# Side-chain choices in a minibinder for a halobacterial Nudix protein

How can a small helical protein fit a surface that mixes oily patches with exposed charges and backbone groups? That is the problem posed by this site on a Nudix hydrolase domain-containing protein from Halobacteria. Burying nonpolar surface is favorable, but polar groups covered along the way need new partners to replace water.

The target sequence, possibly one domain of the protein: MTEKSQDATTDTRTDSLTNLETLTDPARFRNHDGVRYEERTETHADADHYRAHSRGMAVVGVTAADSSVLVATHLEEPVALLPNARLEDGEGWLAAAERAVETLTDEPIDVGPPVLIRDLEHRLEGDDTAHTTSHTVIFEAAPEADGATAANLTARTTCNWDADWVHSFPDGCTATPERAAADIRLFLE

The starting minibinder, 63 residues long: MTVEELKDLLYSSQGLFVAYGILAFQKRENKLDKEIIDGDIYDEAEKYIDENPEETIEYLEKR

A model of the two together, with the target as the first chain:
């Protein structure tokens, strides 16, 4: 009899975070309830394409208690993006997500579980097998402070992008690519 | 800035922000064909840099 004394009381949220924090292969979530899993194939002319140099990226939907969402808009072009970061060498997806959020706000943010994973297979032209794979992981998140609202939260400008807490898709951001817009709309009601 | 420095920015952890800025600039200039929803945004941005290096650098440096 080798059961853990607390198996019946284990918090499923804790189990999900533990698995994600140690996760080096997001494909383990392929059949996980509560996580959407999408498979995509991209074809490249050259094996030395940008995606060959990274295991993937993290994207974060940070939603405040008033349903506002942290969104970056470009200072000159009508484009919007969620917080995001490419994985660095040796980095896990959760660490990249935390860094992505820290780029756009000083507010303490609790990064939660993934809600969507994109499994990207990268192939060379004329070759029907993948030469590499990468994953984009989209996390949900929230400010640590209970009851935080757009009026009480801050965000910052970085590079050519300004972040803010918004209640609707930025009206002027009509050049936002569909994938980026769809990601933002996952978190806007 | 040089083309190599611009590509270093594109390859950095902030690279998606760089790529979408270049994409939005391409759309404003009517140089981007159809939607790239299913395309690789980084490959498109790098292609634009390779084809229009001075224009891209000028855009990023003056704004």
């Amino acid at each position: 009899m080798t059961e853990k004394s607390q198996d019946a009381t284990t918090d499923t949220r804790t189990d999900s975070l533990t698995n994600l924090e140690t996760l080096t292969d997001p494909a383990r979530f392929r059949n996980h309830d509560g996580v959407r899993y999408e498979e995509r194939t991209e074809t490249h002319a050259d094996a030395d394409h940008y995606r060959a140099h990274s295991r993937g990226m993290a994207v974060v939907g940070v939603t405040a208690a008033d349903s506002s969402v942290l969104v970056a808009t470009h200072l000159e072009e009508p484009v919007a993006l969620l917080p995001n970061a490419r994985l660095e060498d040796g980095e896990g997806w959760l660490a990249a997500a935390e860094r992505a959020v820290e780029t756009l706000t000083d507010e303490p943010i609790d990064v939660g579980p993934p809600v969507l994973i994109r499994d990207l297979e990268h192939r060379l032209e004329g070759d029907d097998t993948a030469h590499t794979t990468s994953h984009t992981v989209i996390f949900e998140a929230a400010p640590e402070a209970d009851g935080a609202t757009a009026a009480n939260l801050t965000a910052r400008t970085t590079c050519n992008w300004d972040a803010d807490w918004v209640h609707s898709f930025p009206d002027g951001c009509t050049a936002t690519p569909e994938r980026a817009a769809a990601d933002i709309r996952l978190f806007l009601e | 800035m040089t083309v190599e420095e611009l590509k270093d920015l594109l390859y950095s952890s902030q690279g998606l922000f760089v790529a979408y800025g270049i994409l939005a600039f391409q759309k404003r200039e009517n140089k981007l064909d159809k939607e790239i929803i299913d395309g690789d945004i980084y490959d498109e941005a790098e292609k634009y840099i390779d084809e229009n290096p001075e224009e891209t650098i000028e855009y990023l440096e003056k704004r």

All complexes here are modeled, and all binding outcomes are predictions from those models, not measurements. Each variant is made from the best design so far and compared with it.

## 1. p.Leu16Ile

Should p.Leu16Ile leave binding intact, or change it? Change it, much for the worse, according to the prediction.

Leu16, in the binder's second helix, rests against target Met57 and Asn84. With isoleucine, the binder cannot be placed reliably. The two side chains are isomers, but isoleucine branches at the beta carbon, next to the backbone, which may be an awkward shape here. Leucine stays.

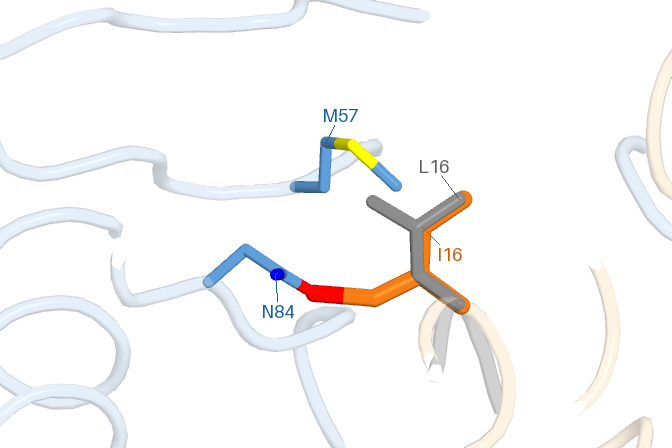
The p.Leu16Ile edit near target Met57 and Asn84, with the old side chain gray, the new one orange and target residues blue. In every panel, a dashed line is a polar contact in that particular model; a bond that most other predictions lack is treated as absent in the text.

## 2. p.Phe17Tyr

Which binds more strongly, p.Phe17Tyr or the best design so far? The variant is predicted to be stronger.

Binder Phe17, also in the second helix, lies among target Ala72, Leu81, Asn84 and Trp161, its backbone hydrogen-bonded to Trp161. Tyrosine keeps all this, touches target Thr157 and adds a hydrogen bond to the Asn84 backbone. Its hydroxyl probably satisfies a polar group within a largely nonpolar pocket.

Elsewhere, binder Ser13 gains a hydrogen bond to the backbone of target Arg86, and binder Asp38 forms a salt bridge with target Arg179. The edit is carried forward.

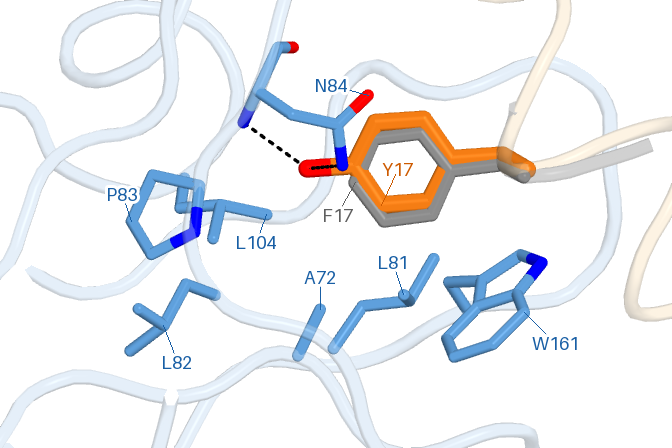
The p.Phe17Tyr edit among target Ala72, Leu81, Asn84 and Trp161.

## 3. p.Gly21Ala + p.Asp40Glu

In which direction, if any, does p.Gly21Ala + p.Asp40Glu move binding? Upward: predicted binding improves.

Binder position 21, in the second helix, only grazes target His74, Glu77 and Trp161, and alanine adds a light touch on Cys159. Binder Leu60 also settles against that cysteine. Position 40, in the third helix, makes no lasting contact as either acid.

Alanine may steady the helix, since it favors that conformation more than glycine does, but neither edit is tested alone, so neither can take the credit. Both are kept.

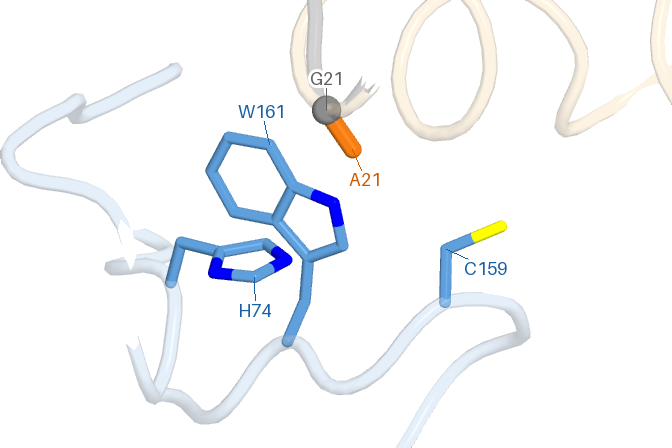
The p.Gly21Ala edit near target His74, Cys159 and Trp161.

## 4. p.Tyr59Asn

What verdict describes the effect of p.Tyr59Asn on predicted binding? Decline, and a large one.

Tyr59, in the binder's fourth helix, leans on target Glu77 and hydrogen-bonds to it. The variant yields no trustworthy binding arrangement. Asparagine can also donate hydrogen bonds, but probably lacks the reach and broad face of the ring. Tyrosine stays.

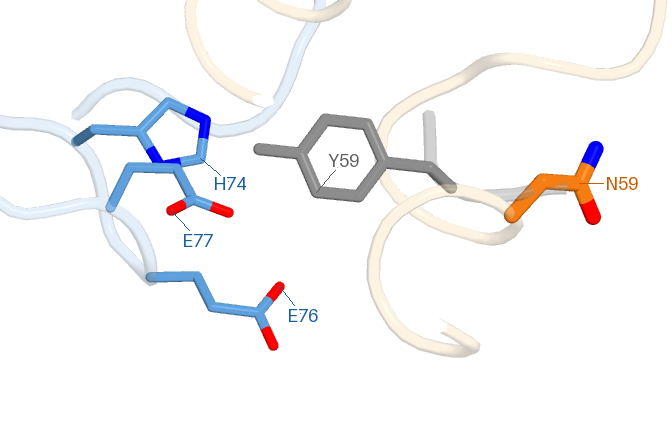
The p.Tyr59Asn variant laid onto the earlier design's pose, near target His74, Glu76 and Glu77.

## 5. p.Leu16Ile

Should p.Leu16Ile be avoided in the current background? Yes, predicted binding drops sharply.

This time the model shows what changes. Binder Leu16 now touches target Met57, Leu81 and Asn84, whereas isoleucine misses Leu81. Binder Tyr17 stops nestling against Asn84, and Ser13 loses its added bond to the target Arg86 backbone. Binder Gln14 gains contact with target Thr103, apparently too little to compensate. Branching near the backbone seems to unsettle the neighbors too, and the edit is dropped.

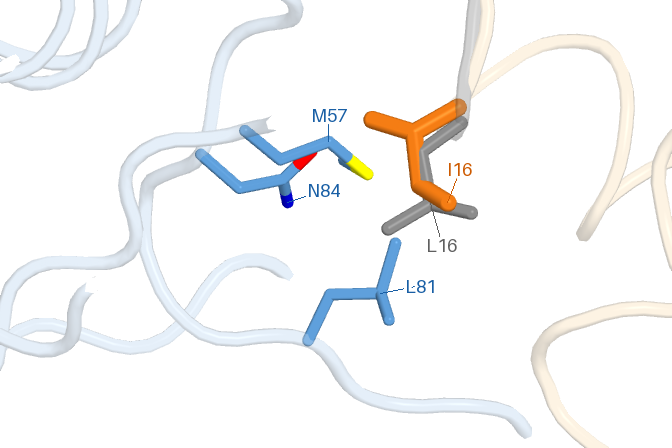
The p.Leu16Ile edit beside target Met57, Leu81 and Asn84.

## 6. p.Val18Ile

Does p.Val18Ile preserve binding or alter it? It leaves predicted binding about intact.

Val18, in the binder's second helix, touches target Cys159. Isoleucine has no consistent partner, and binder Leu60 loses its own contact with Cys159. That cysteine therefore seems to contribute little. Valine stays.

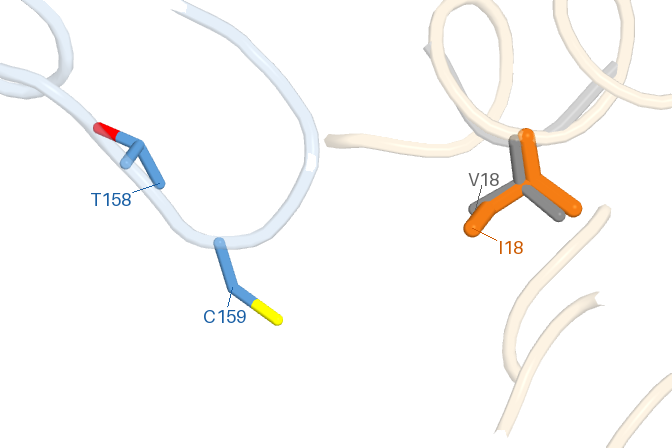
The p.Val18Ile edit near target Thr158 and Cys159.

## 7. p.Arg63Ile

How does p.Arg63Ile rank against the best design so far? The two look equivalent in predicted binding.

Arg63, the binder's final residue, lies against target Glu76 and Asn160 and forms a salt bridge with Glu76. Isoleucine exchanges these contacts for a backbone hydrogen bond to Asn160.

Elsewhere, binder Tyr42 meets target Arg51, binder Asp38 approaches the like-charged target Glu42, and binder Val18 and Leu60 leave target Cys159. The salt bridge appears dispensable here, or the changes offset one another. Arginine is retained.

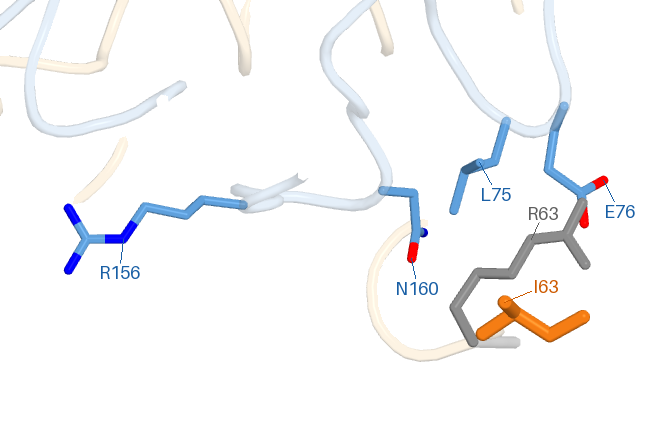
The p.Arg63Ile edit near target Glu76 and Asn160.

## 8. p.Asp43Ser + p.Leu60Val

Which way, if at all, does p.Asp43Ser + p.Leu60Val shift binding? Neither way appreciably, by the prediction.

Asp43, in the binder's third helix, touches and hydrogen-bonds to target His49, while serine holds no steady contact. In the fourth helix, shortening Leu60 to valine trades target Cys159 for a faint brush with Asn160. Binder Val18 also leaves Cys159, and Asp38 nears target Glu42. The lost contacts look secondary, although opposing effects could be hidden in the pair. Neither edit is kept.

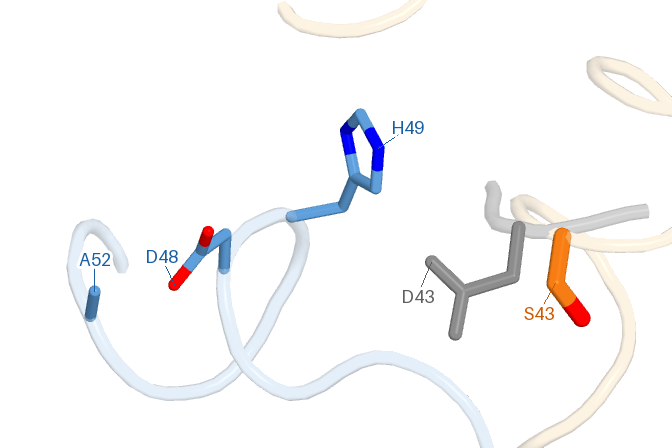
The p.Asp43Ser edit near target Asp48, His49 and Ala52.

## 9. p.Tyr17Phe

What is the predicted consequence of p.Tyr17Phe for binding? Decline.

The binder's ring still sits against target Leu81, Asn84 and Trp161, but its hydrogen bond to the Asn84 backbone disappears, as does the bond from its own backbone to Trp161. Binder Val18 and Leu60 also slip off target Cys159. This reversal supports the inference that the hydroxyl helps seat the ring. Tyr17 stays.

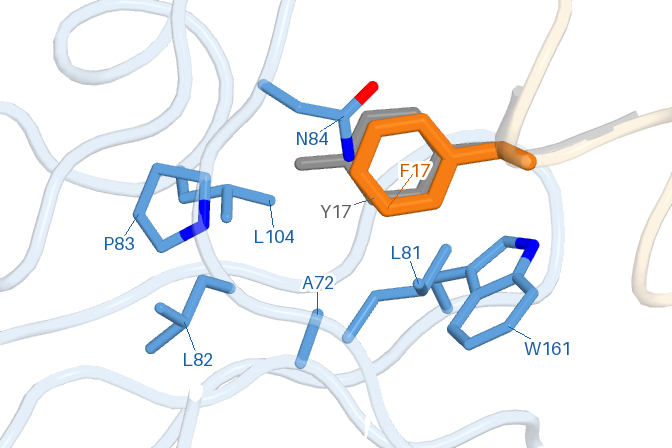
The p.Tyr17Phe edit among target Leu81, Asn84 and Trp161.

## 10. p.Ser13Leu + p.Arg63Leu

Is p.Ser13Leu + p.Arg63Leu worth adopting, or best avoided? Best avoided, since predicted binding falls steeply.

Ser13, in the loop before the binder's second helix, pairs backbone to backbone with target Arg86, and its side chain hydrogen-bonds to that backbone and to target Arg99. Binder Arg63 contacts target Glu76 and Asn160. With leucine at both positions, no dependable complex emerges. Leucine cannot supply side-chain hydrogen bonds and may crowd the loop, but this pair cannot show which edit is responsible. Both are discarded.

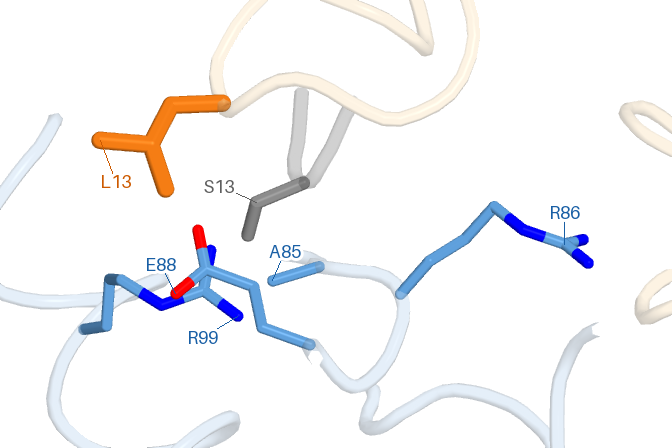
The p.Ser13Leu edit near target Arg86, Glu88 and Arg99.

## 11. p.Ser13Ala

Should p.Ser13Ala be expected to leave binding as it is, or change it? Change it, for the worse in the prediction.

Alanine preserves the binder's backbone pairing with target Arg86 but loses the side-chain bonds to Arg86 and Arg99. Since it adds no bulk, the missing hydroxyl is the likely cause. Serine stays.

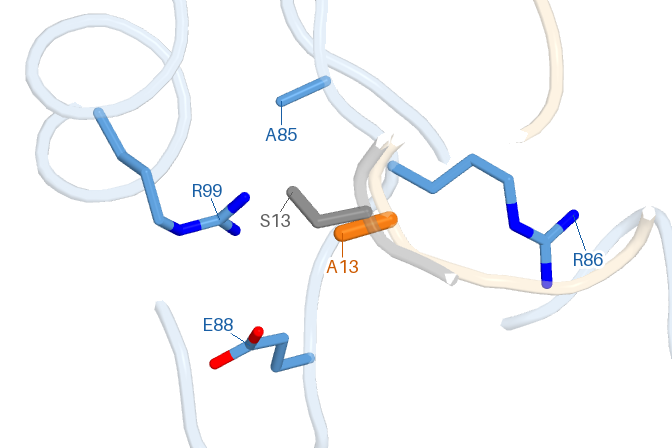
The p.Ser13Ala edit beside target Ala85, Arg86 and Arg99.

## 12. p.Leu16Arg

Between p.Leu16Arg and the best design so far, which binds more strongly? The variant appears stronger in the model.

Binder Arg16 keeps leucine's contacts with target Met57, Leu81 and Asn84, although it brings a positive charge close to target Arg51. Binder Leu10 now rests on target Tyr50 and bonds to it through the backbone. Binder Tyr17 adds a hydrogen bond to the Asn84 side chain, while Ser13 loses its side-chain bond to target Arg86.

Like leucine and unlike isoleucine, arginine is unbranched at the beta carbon, so its hydrocarbon stem may fit the same space. The contacts do not show that the charge itself helps. The edit is carried forward.

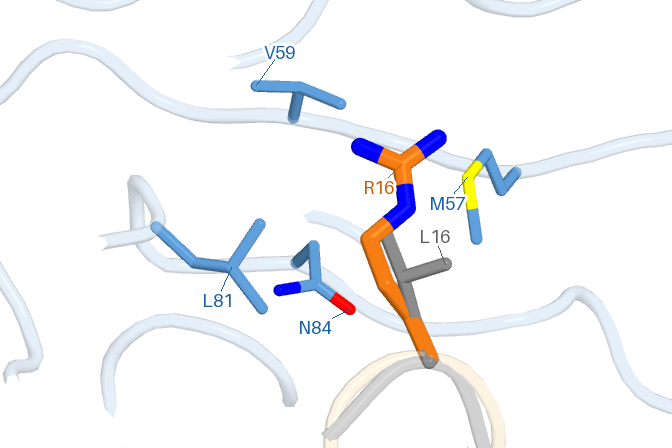
The p.Leu16Arg edit near target Met57, Val59, Leu81 and Asn84.

## 13. p.Arg63Met

Does p.Arg63Met move binding up, down or not at all? Downward: predicted binding deteriorates.

In this background, binder Arg63 lies against target Asn160 with no salt bridge to Glu76. Methionine keeps that contact and adds target His74, so the contacts do not explain the loss. Arginine remains.

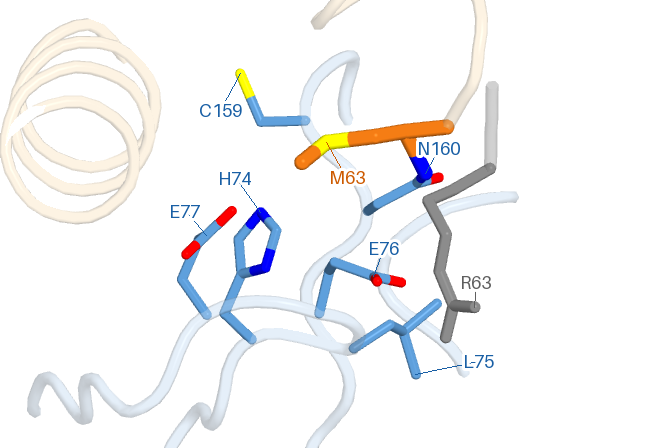
The p.Arg63Met edit near target His74, Glu76 and Asn160.

## 14. p.Arg63Leu

What verdict sums up p.Arg63Leu for predicted binding? Decline, by a wide margin.

Binder Leu63 touches target His74 and Glu76 as well as Asn160. Binder Ala21 also meets His74, and Ser13 regains its side-chain bond to target Arg86. However, binder Leu10 loses its hold on target Tyr50, and Arg16 moves away from target Arg51.

The binder may be shifting as a whole, though the cause is unclear. A simple ban on nonpolar residues here would not fit, because isoleucine is neutral in an earlier background. The edit is dropped.

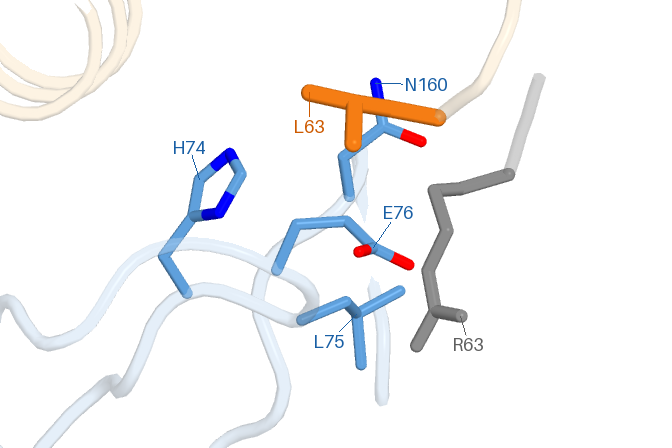
The p.Arg63Leu edit near target His74, Glu76 and Asn160.

## 15. p.Asp38Leu

Should p.Asp38Leu be used or avoided? Avoided, as modeled binding drops a long way.

Asp38, in the binder's third helix, sits against target Arg179 and forms a salt bridge with it. With leucine, the model finds no convincing placement. Replacing the carboxylate with hydrocarbon probably leaves that arginine without a partner, though the edit could also disturb the binder's fold. Aspartate stays.

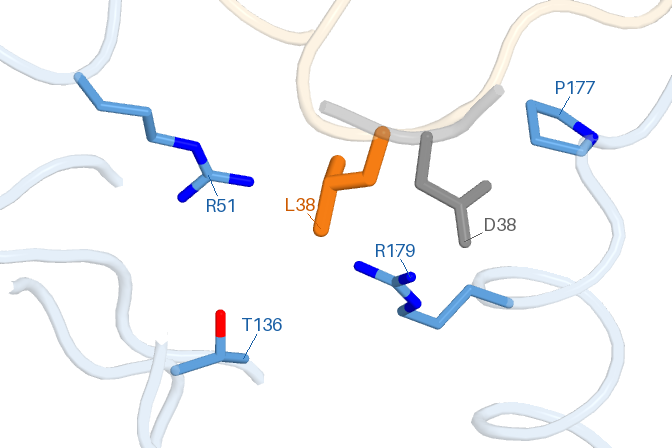
The p.Asp38Leu edit near target Arg51, Pro177 and Arg179.

## 16. p.Leu10Pro + p.Tyr11Phe

Will p.Leu10Pro + p.Tyr11Phe leave binding intact or change it? Change it, with a large predicted loss.

Leu10 and Tyr11, in the binder's first helix, both lie against target Tyr50. The Leu10 backbone hydrogen-bonds to Tyr50, while Tyr11 also touches target His53 and bonds through its backbone to target Arg86. The variant's position on the target is uncertain. Proline can distort a helix, and phenylalanine removes a hydroxyl, but their effects cannot be separated here. Neither edit is kept.

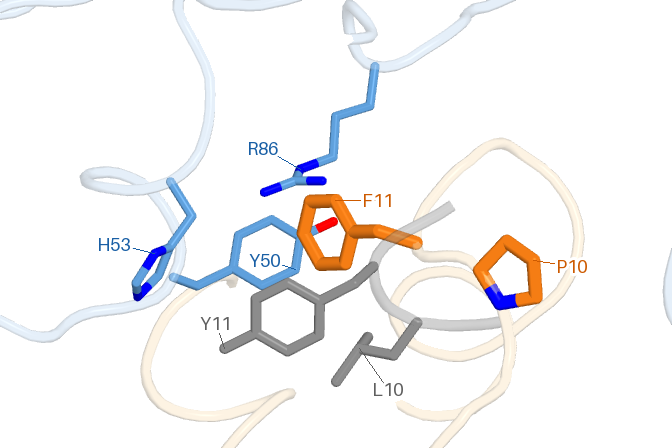
The p.Leu10Pro + p.Tyr11Phe variant laid onto the earlier design's pose, near target Tyr50, His53 and Arg86.

## What does this target want from a binder?

The best design overall is variant 12, carrying p.Leu16Arg + p.Phe17Tyr + p.Gly21Ala + p.Asp40Glu. Its predicted binding is far better than that of the starting design, and its interface is modeled with confidence.

Its sequence: MTVEELKDLLYSSQGRYVAYAILAFQKRENKLDKEIIDGEIYDEAEKYIDENPEETIEYLEKR

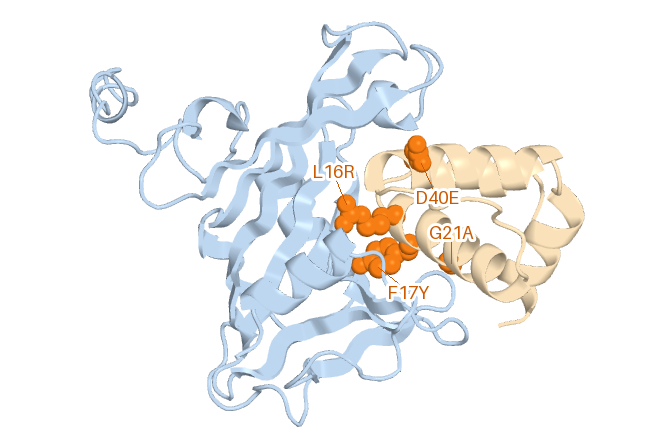
The whole final complex, with the target pale blue, the binder pale orange and side chains that differ from the start shown as orange spheres.

The predictions favor a binder centered on its second helix. Position 17 prefers tyrosine, with its ring against target Leu81 and Trp161 and its hydroxyl bonded to Asn84. Position 16 favors a side chain that reaches target Met57 and Leu81 without beta branching: arginine does best, ahead of leucine, with isoleucine far behind. Binder Tyr20, Ala24 and Arg28 extend this face across target Pro177, Val79 and Glu77, though their roles are untested.

Around that center, the models favor well-matched polar groups: a small hydroxyl at binder position 13 for target Arg99, an acid at 38 for target Arg179, and tyrosine at 59 for target Glu77. They also support keeping binder Leu10 and Tyr11 together against target Tyr50, and arginine at 63 over methionine or leucine. Binder positions 18, 43 and 60 look more forgiving.

Above all, the predictions argue against beta branching at 16, removing the polar groups at 13, 17 or 38, and shortening the side chain at 59.